The target is a specialized sigma subunit of DNA-directed RNA polymerase from Pseudonocardiaceae, possibly a single domain of it: MSYTVDVSRADKVWHVHVVEIDRVTQARTLAEVPEMAIDLIYIMTGESDAALDVEVDLPETAAKHLAEARRLRRVESEARSAAATELREAAVELKRQGLSMRDLGDAIGVSHQRASQLTSGRT

The starting binder is a nanobody (VHH): QVQLVETGGGSVQAGDSLTLSCAASERSISTYILGWYRQVPGKEREPVAALLPVGDVANYADSVEGRFTISRDNAKNTMYLRMSSLKPEDTAVYYCAAVERSRSGTLTTYWGQGTQVTVSS

Folding the sequences together gives this model.
Amino acid sequence: MSYTVDVSRADKVWHVHVVEIDRVTQARTLAEVPEMAIDLIYIMTGESDAALDVEVDLPETAAKHLAEARRLRRVESEARSAAATELREAAVELKRQGLSMRDLGDAIGVSHQRASQLTSGRT
Amino acid sequence: QVQLVETGGGSVQAGDSLTLSCAASERSISTYILGWYRQVPGKEREPVAALLPVGDVANYADSVEGRFTISRDNAKNTMYLRMSSLKPEDTAVYYCAAVERSRSGTLTTYWGQGTQVTVSS
Repeated sequence: MSYTVDVSRADKVWHVHVVEIDRVTQARTLAEVPEMAIDLIYIMTGESDAALDVEVDLPETAAKHLAEARRLRRVESEARSAAATELREAAVELKRQGLSMRDLGDAIGVSHQRASQLTSGRT
Repeated sequence: QVQLVETGGGSVQAGDSLTLSCAASERSISTYILGWYRQVPGKEREPVAALLPVGDVANYADSVEGRFTISRDNAKNTMYLRMSSLKPEDTAVYYCAAVERSRSGTLTTYWGQGTQVTVSS
């Protein structure tokens, strides 16, 4: 049986709630949460080696900063991909206009070999 | 290995209080997960209360919540179950238990021999 383990900060310890059995324990560190939850399930149900789905509930201010950091990293990744796409389109258009690979590479700031890679597979 | 002996059982009337003791020997209980279980003839042994490490957080069966209190005294190497507002349905053999986690992560339960609690209406 798989158990949901809701974890939240309570003063100096982590509060650990095993939802399906509605039982609680504490952990000193996030690392020991799985062991504490398994011990609680064992003594209250007799089940050994329970499968866990651990969900940590961070303080709202920390959660907001973490969410913004993740959003910004996603924007960075998307911008990098978009820039690569635009560079490829520029290379393809210059090839269509008849530039040599040497002149094409110099125009868009890449090596001759890279210019060839960007324009291969397009006619 | 830890050895456990329950005492304090007996016959009482509904509404009475009773405290069970579980004396441990051969090993200190300070590192164990501790519990009380009970068994009615013809039924499986069921958990009543547990005391988990990291803050001695207590957990109780729904049927005894608010009426029973588990505790321990490490200096006396003894755990307790304080039972109040007893009901006839609390009649059972009560067992104390200690659970040890080995270095490999295996959990082993050690049981006492049990003590009878009988609650008359």

Residues are numbered sequentially along each chain, without an antibody numbering scheme. The site combines a helical face of the target, including Glu35, Met36, Asp39, Leu40, Tyr42, Ile43 and Met44, with a neighbouring strand running from Arg23 to Ala27. The binder's CDR1 and CDR3 meet the helix, while CDR2 and nearby framework residues contact both helix and strand.

All structures are models, and every statement about binding comes from a computed assessment of the interface rather than a measurement. Each trial makes a change to the binder and is compared with the parent sequence, the best design up to that point.

## Trial 1: Ile33Lys

Ile33, in CDR1, rests against target Asp39 and Ile43. Replacing it with lysine gives a predicted gain. Lys33 gives up the Ile43 contact but forms a salt bridge with Asp39, and a positive charge probably suits this carboxylate better than a hydrocarbon does. The change is carried forward.

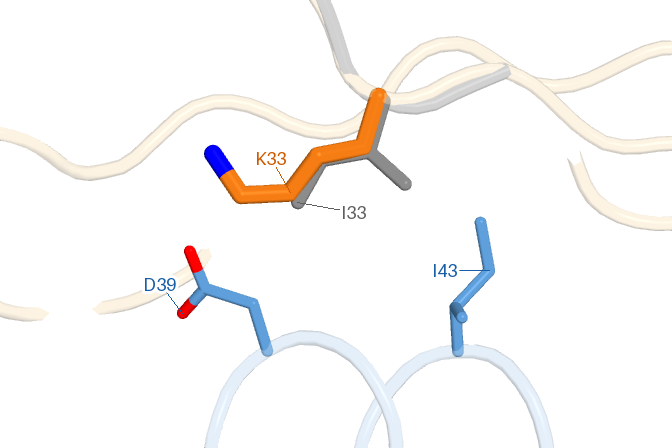
Ile33Lys beside target Asp39 and Ile43, with the old side chain in gray, the new one in orange and target residues in blue. These views use one predicted model apiece and draw its polar contacts as dashes; the description keeps to bonds found in a majority of the models.

## Trial 2: Lys33Gln

Glutamine replaces the lysine that pairs with target Asp39. Computed binding goes down. Gln33 still reaches Asp39 and hydrogen-bonds to it, and binder Val54 picks up target Met36, but the salt bridge is gone. Polarity alone appears not to substitute for charge, and Lys33 stays.

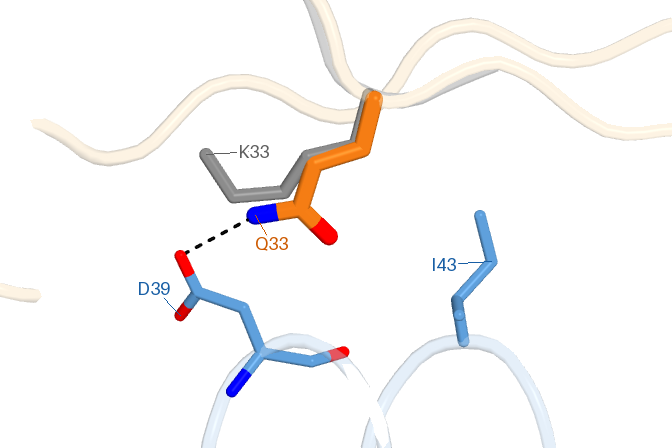
Lys33Gln with target Asp39 and Ile43.

## Trial 3: Ala50Pro

Ala50, at the start of CDR2, sits against target Ile43. The proline variant ranks far worse and is dropped. Pro50 touches both Ile43 and Met44, yet further along CDR2, Val54, Val57 and Asn59 lose their respective contacts with target Ala27, Thr25 and Met44. Proline restricts the backbone and lacks an amide hydrogen, so it may distort the strand that positions this loop.

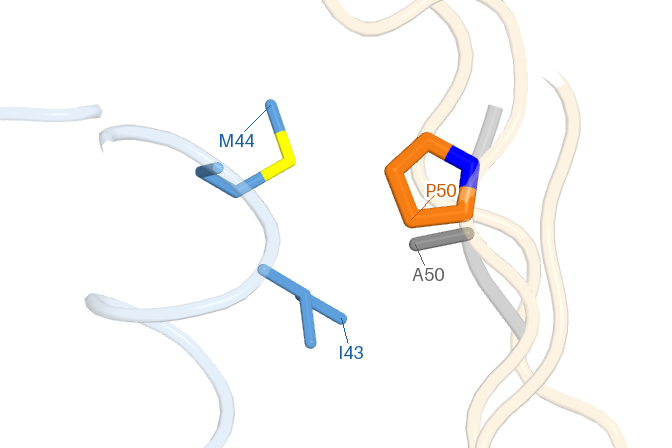
Ala50Pro with target Ile43 and Met44.

## Trial 4: Gly105Ala

Gly105, in CDR3, has no persistent contact with the target. Alanine is predicted to be tolerated, ranking about level with the parent sequence. It makes no lasting contact either, so the added methyl group seems to have little to act on. The glycine is retained.

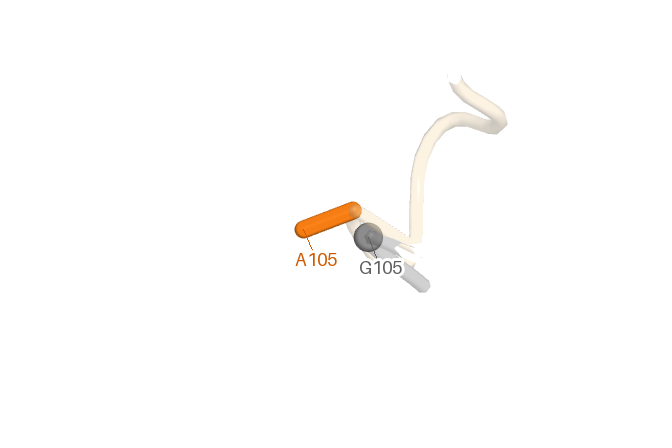
Gly105Ala, with no target residue near enough to be drawn.

## Trial 5: Val57Ala

Val57, in CDR2, lies along target Val24, Thr25 and Gln26. Shortening it to alanine produces a predicted loss. Ala57 only grazes Thr25 and Gln26, and binder Ala50 loses contact with target Ile43. Valine's branched side chain probably supplies the bulk needed to fill the space against the strand, and it is kept.

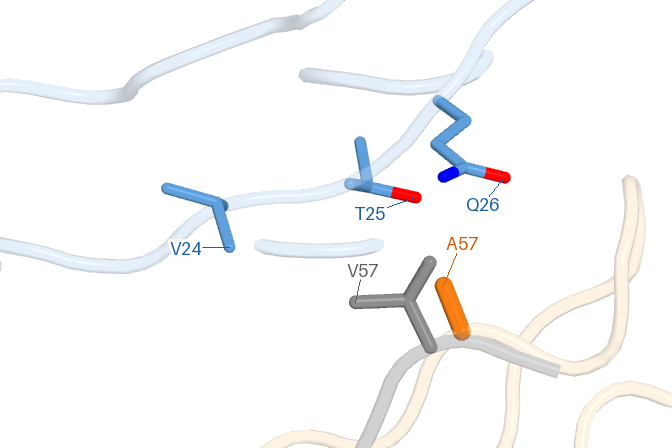
Val57Ala beside target Val24, Thr25 and Gln26.

## Trial 6: Leu52Met

Leu52, also in CDR2, contacts target Leu40. Methionine comes out ahead in the prediction. Met52 keeps Leu40 and also reaches Thr25 and Met36, spanning strand and helix, which its longer, more flexible side chain plausibly allows.

Neighbouring contacts shift as well. Binder Lys33 and Pro53 both meet target Met36, and Lys33 gains a salt bridge to target Glu35 as binder Arg101 loses its own. Binder Leu107 also loses a contact with target Asp39. The benefit may therefore extend beyond Met52 itself. The change joins the parent sequence.

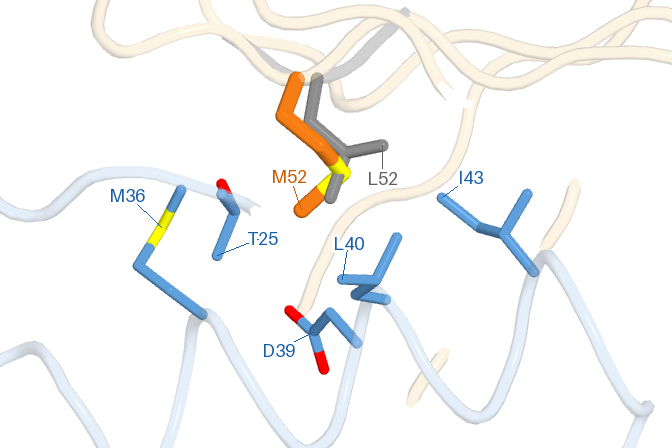
Leu52Met among target Thr25, Met36, Asp39, Leu40 and Ile43.

## Trial 7: Leu34Ile

Leu34, in CDR1, only brushes target Ile43. With isoleucine the design ranks worse. Ile34 has no stable target contact, its neighbour Lys33 loses target Glu35 and Met36, and binder Ala50 loses Ile43. The effect is probably indirect, with branching close to the backbone altering how CDR1 is supported. Leucine remains.

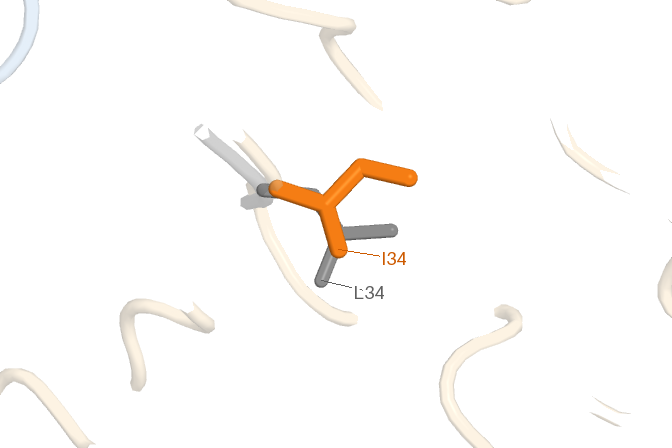
Leu34Ile, with no target residue within drawing range.

## Trial 8: Leu107Arg

Leu107, in CDR3, leans on target Tyr42. Arginine here is predicted to be advantageous. Arg107 preserves the Tyr42 contact, forms a salt bridge with target Asp39, and hydrogen-bonds to both the side chain and backbone of target Ser48. Its aliphatic stem likely does the work of leucine while its charged tip reaches polar partners that leucine cannot use. The change is adopted.

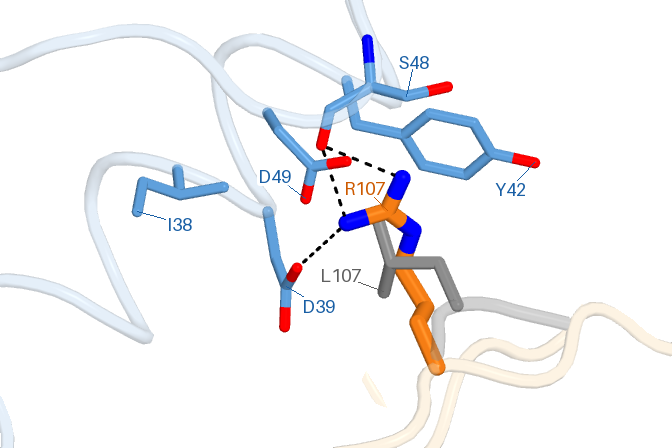
Leu107Arg with target Ile38, Asp39, Tyr42, Ser48 and Asp49.

## Trial 9: Arg101Tyr

Arg101, in CDR3, lies against target Glu35 and forms a salt bridge with Asp39. Tyrosine brings a large predicted loss. Tyr101 touches both acidic residues but cannot form an ion pair with either, suggesting that covering this patch is much less useful than matching its charge. Arg101 is retained.

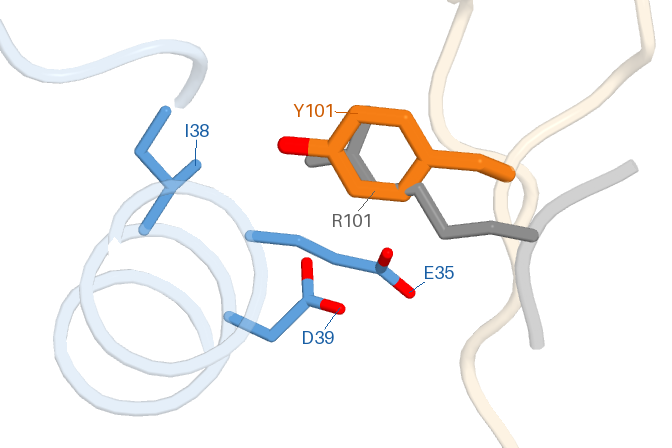
Arg101Tyr beside target Glu35, Ile38 and Asp39.

## Trial 10: Ala50Pro

This change recurs in a parent sequence that now carries Met52 and Arg107, with Ala50 touching target Ile43 and Met44. Computed binding again falls sharply. Pro50 contacts the same residues, and although Met52 and Arg101 gain contacts, binder Lys33, Tyr37 and Asn59 lose contacts with target Glu35, Ile43 and Leu40, respectively. A similar result in both backgrounds supports a backbone problem with proline, and alanine stays.

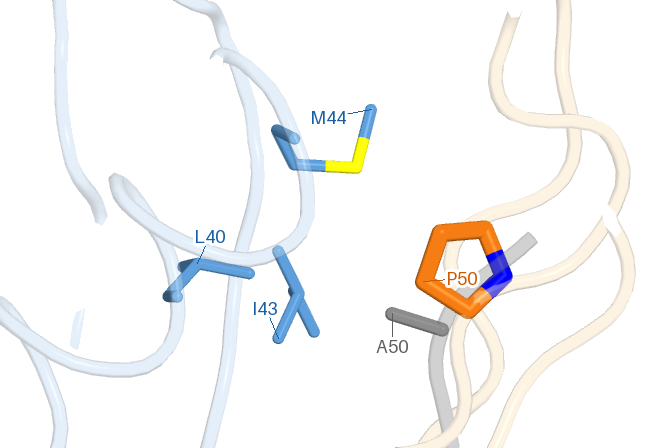
Ala50Pro with target Leu40, Ile43 and Met44.

## Trial 11: Arg107Tyr

Arg107 engages target Asp39, Tyr42 and Ser48. The tyrosine variant comes out far behind in the prediction and is discarded. Tyr107 touches the same residues and hydrogen-bonds to the side chain and backbone of Asp39, but the salt bridge and the hydrogen bonds to Ser48 disappear. Binder Lys33 also loses its pairing with target Glu35. With leucine and tyrosine both ranking below arginine, the charged tip seems to matter more than bulk.

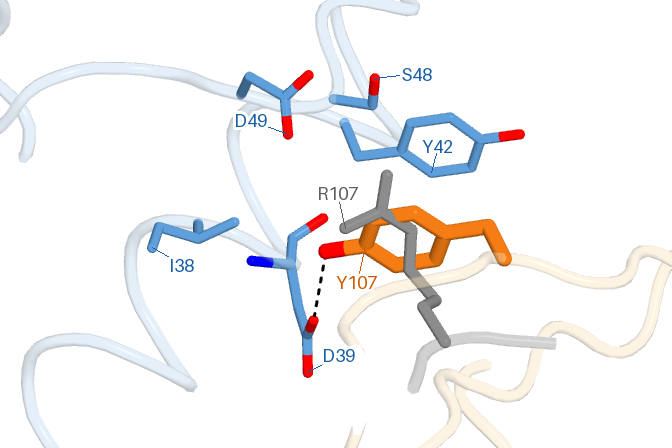
Arg107Tyr with target Ile38, Asp39, Tyr42, Ser48 and Asp49.

## Trial 12: Gly55Arg

Gly55, in CDR2, makes only glancing contact with target Gln26. Arginine leaves computed binding essentially unchanged. Arg55 forms a salt bridge with target Asp11 and lies against Val13 and Gln26, while binder Arg107 loses a hydrogen bond to target Ser48. The effects may offset each other, or an ion pair at the rim may be worth little. The change is not carried forward.

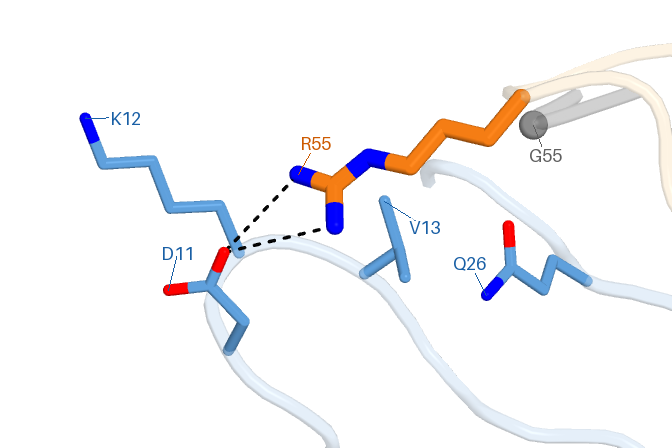
Gly55Arg near target Asp11, Lys12, Val13 and Gln26.

## Trial 13: Leu34Asn

Asparagine replaces the leucine that lightly touches target Ile43. The result is a predicted loss, and Leu34 is kept. Asn34 makes the same faint contact, so the interface offers no explanation. This position usually faces the nanobody core, and the results with isoleucine and asparagine suggest that both leucine's shape and its hydrophobicity matter there.

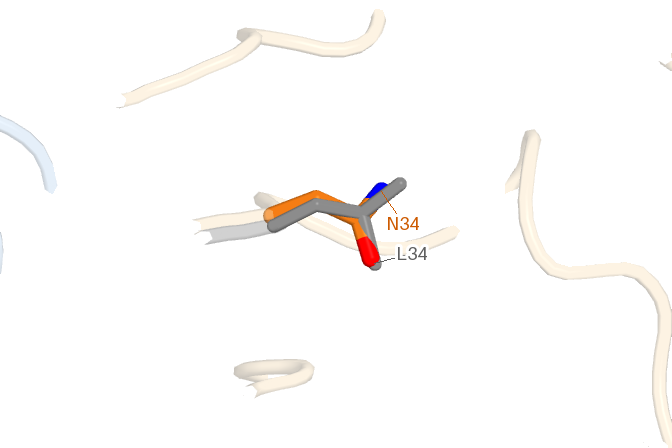
Leu34Asn, with no target residue close enough to show.

## Trial 14: Lys33Asn

In the parent sequence, Lys33 forms salt bridges with target Glu35 and Asp39. Asparagine ranks worse. Asn33 hydrogen-bonds to Asp39 but does not reach Glu35, which pairs with binder Arg101 instead. As with glutamine, a neutral amide appears to be a poor replacement for the charge, so the lysine remains.

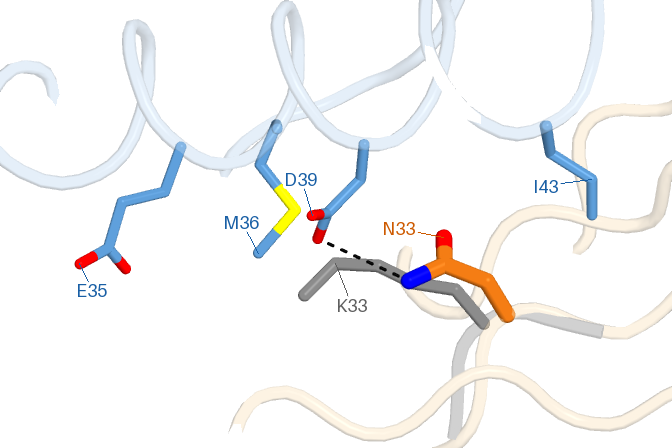
Lys33Asn with target Glu35, Met36, Asp39 and Ile43.

## Trial 15: Lys33Arg

Arginine takes the place of the lysine bridging target Glu35 and Asp39. The two designs rank about the same. Arg33 preserves both salt bridges and adds a contact with target Ile43. Together with the other variants here, this points to a long, positively charged side chain as the preferred feature. With no clear predicted gain, Lys33 stays.

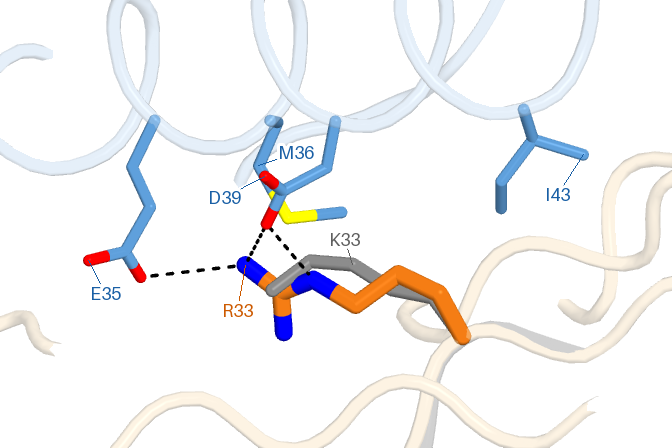
Lys33Arg with target Glu35, Met36, Asp39 and Ile43.

## Trial 16: Arg101Gln

Arg101 contacts target Glu35 and pairs with Asp39. Glutamine is predicted to be severely damaging and is not kept. Gln101 loses Asp39 and scarcely reaches Glu35, while binder Arg107 loses some of its hold on target Ser48. Both an aromatic and an amide replacement rank far below arginine, which suggests that its charge and reach help anchor CDR3.

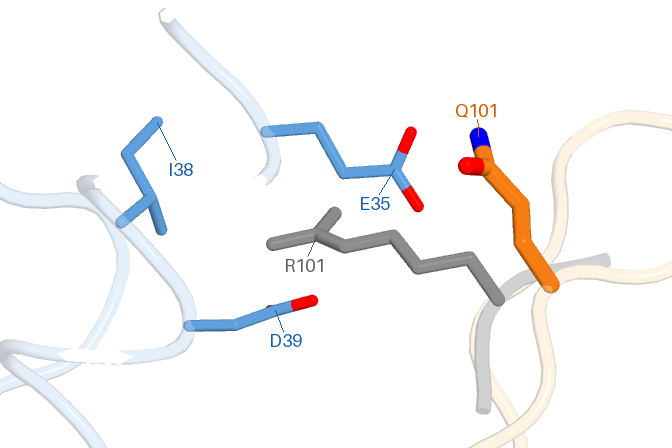
Arg101Gln beside target Glu35, Ile38 and Asp39.

## Final design and site preferences

The best design, reached in trial 8, is Ile33Lys/Leu52Met/Leu107Arg: QVQLVETGGGSVQAGDSLTLSCAASERSISTYKLGWYRQVPGKEREPVAALMPVGDVANYADSVEGRFTISRDNAKNTMYLRMSSLKPEDTAVYYCAAVERSRSGTRTTYWGQGTQVTVSS

It ranks far better than the starting binder, and its interface is predicted with confidence.

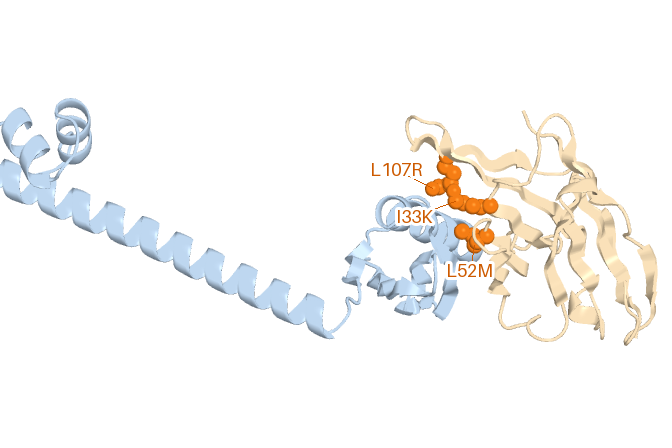
The final complex, with the target in pale blue, the binder in pale orange and side chains that differ from the start as orange spheres.

The predictions favor long, positively charged side chains around the target's acidic patch at Glu35 and Asp39: lysine or arginine at binder position 33, and arginine at 101 and 107. All three pair with Asp39, and Arg107 also engages target Tyr42 and Ser48. Extra charge at binder position 55, away from this patch, brings no predicted benefit.

Beside the patch, the models favor nonpolar side chains that fit closely: methionine at binder position 52 between target Thr25 and Leu40, valine at 57 along the strand, and alanine at 50 against Ile43 and Met44. Binder Tyr37, Asn59 and Asp62 add polar contacts with the Ile43 backbone, the Val24 backbone and Arg23 of the target, respectively, though their contributions are untested.

The predictions argue against neutral residues at binder positions 33, 101 and 107, even those that can hydrogen-bond. They also disfavor proline at 50, shrinking Val57, and replacing Leu34 with isoleucine or asparagine, despite that leucine's minimal contact with the target.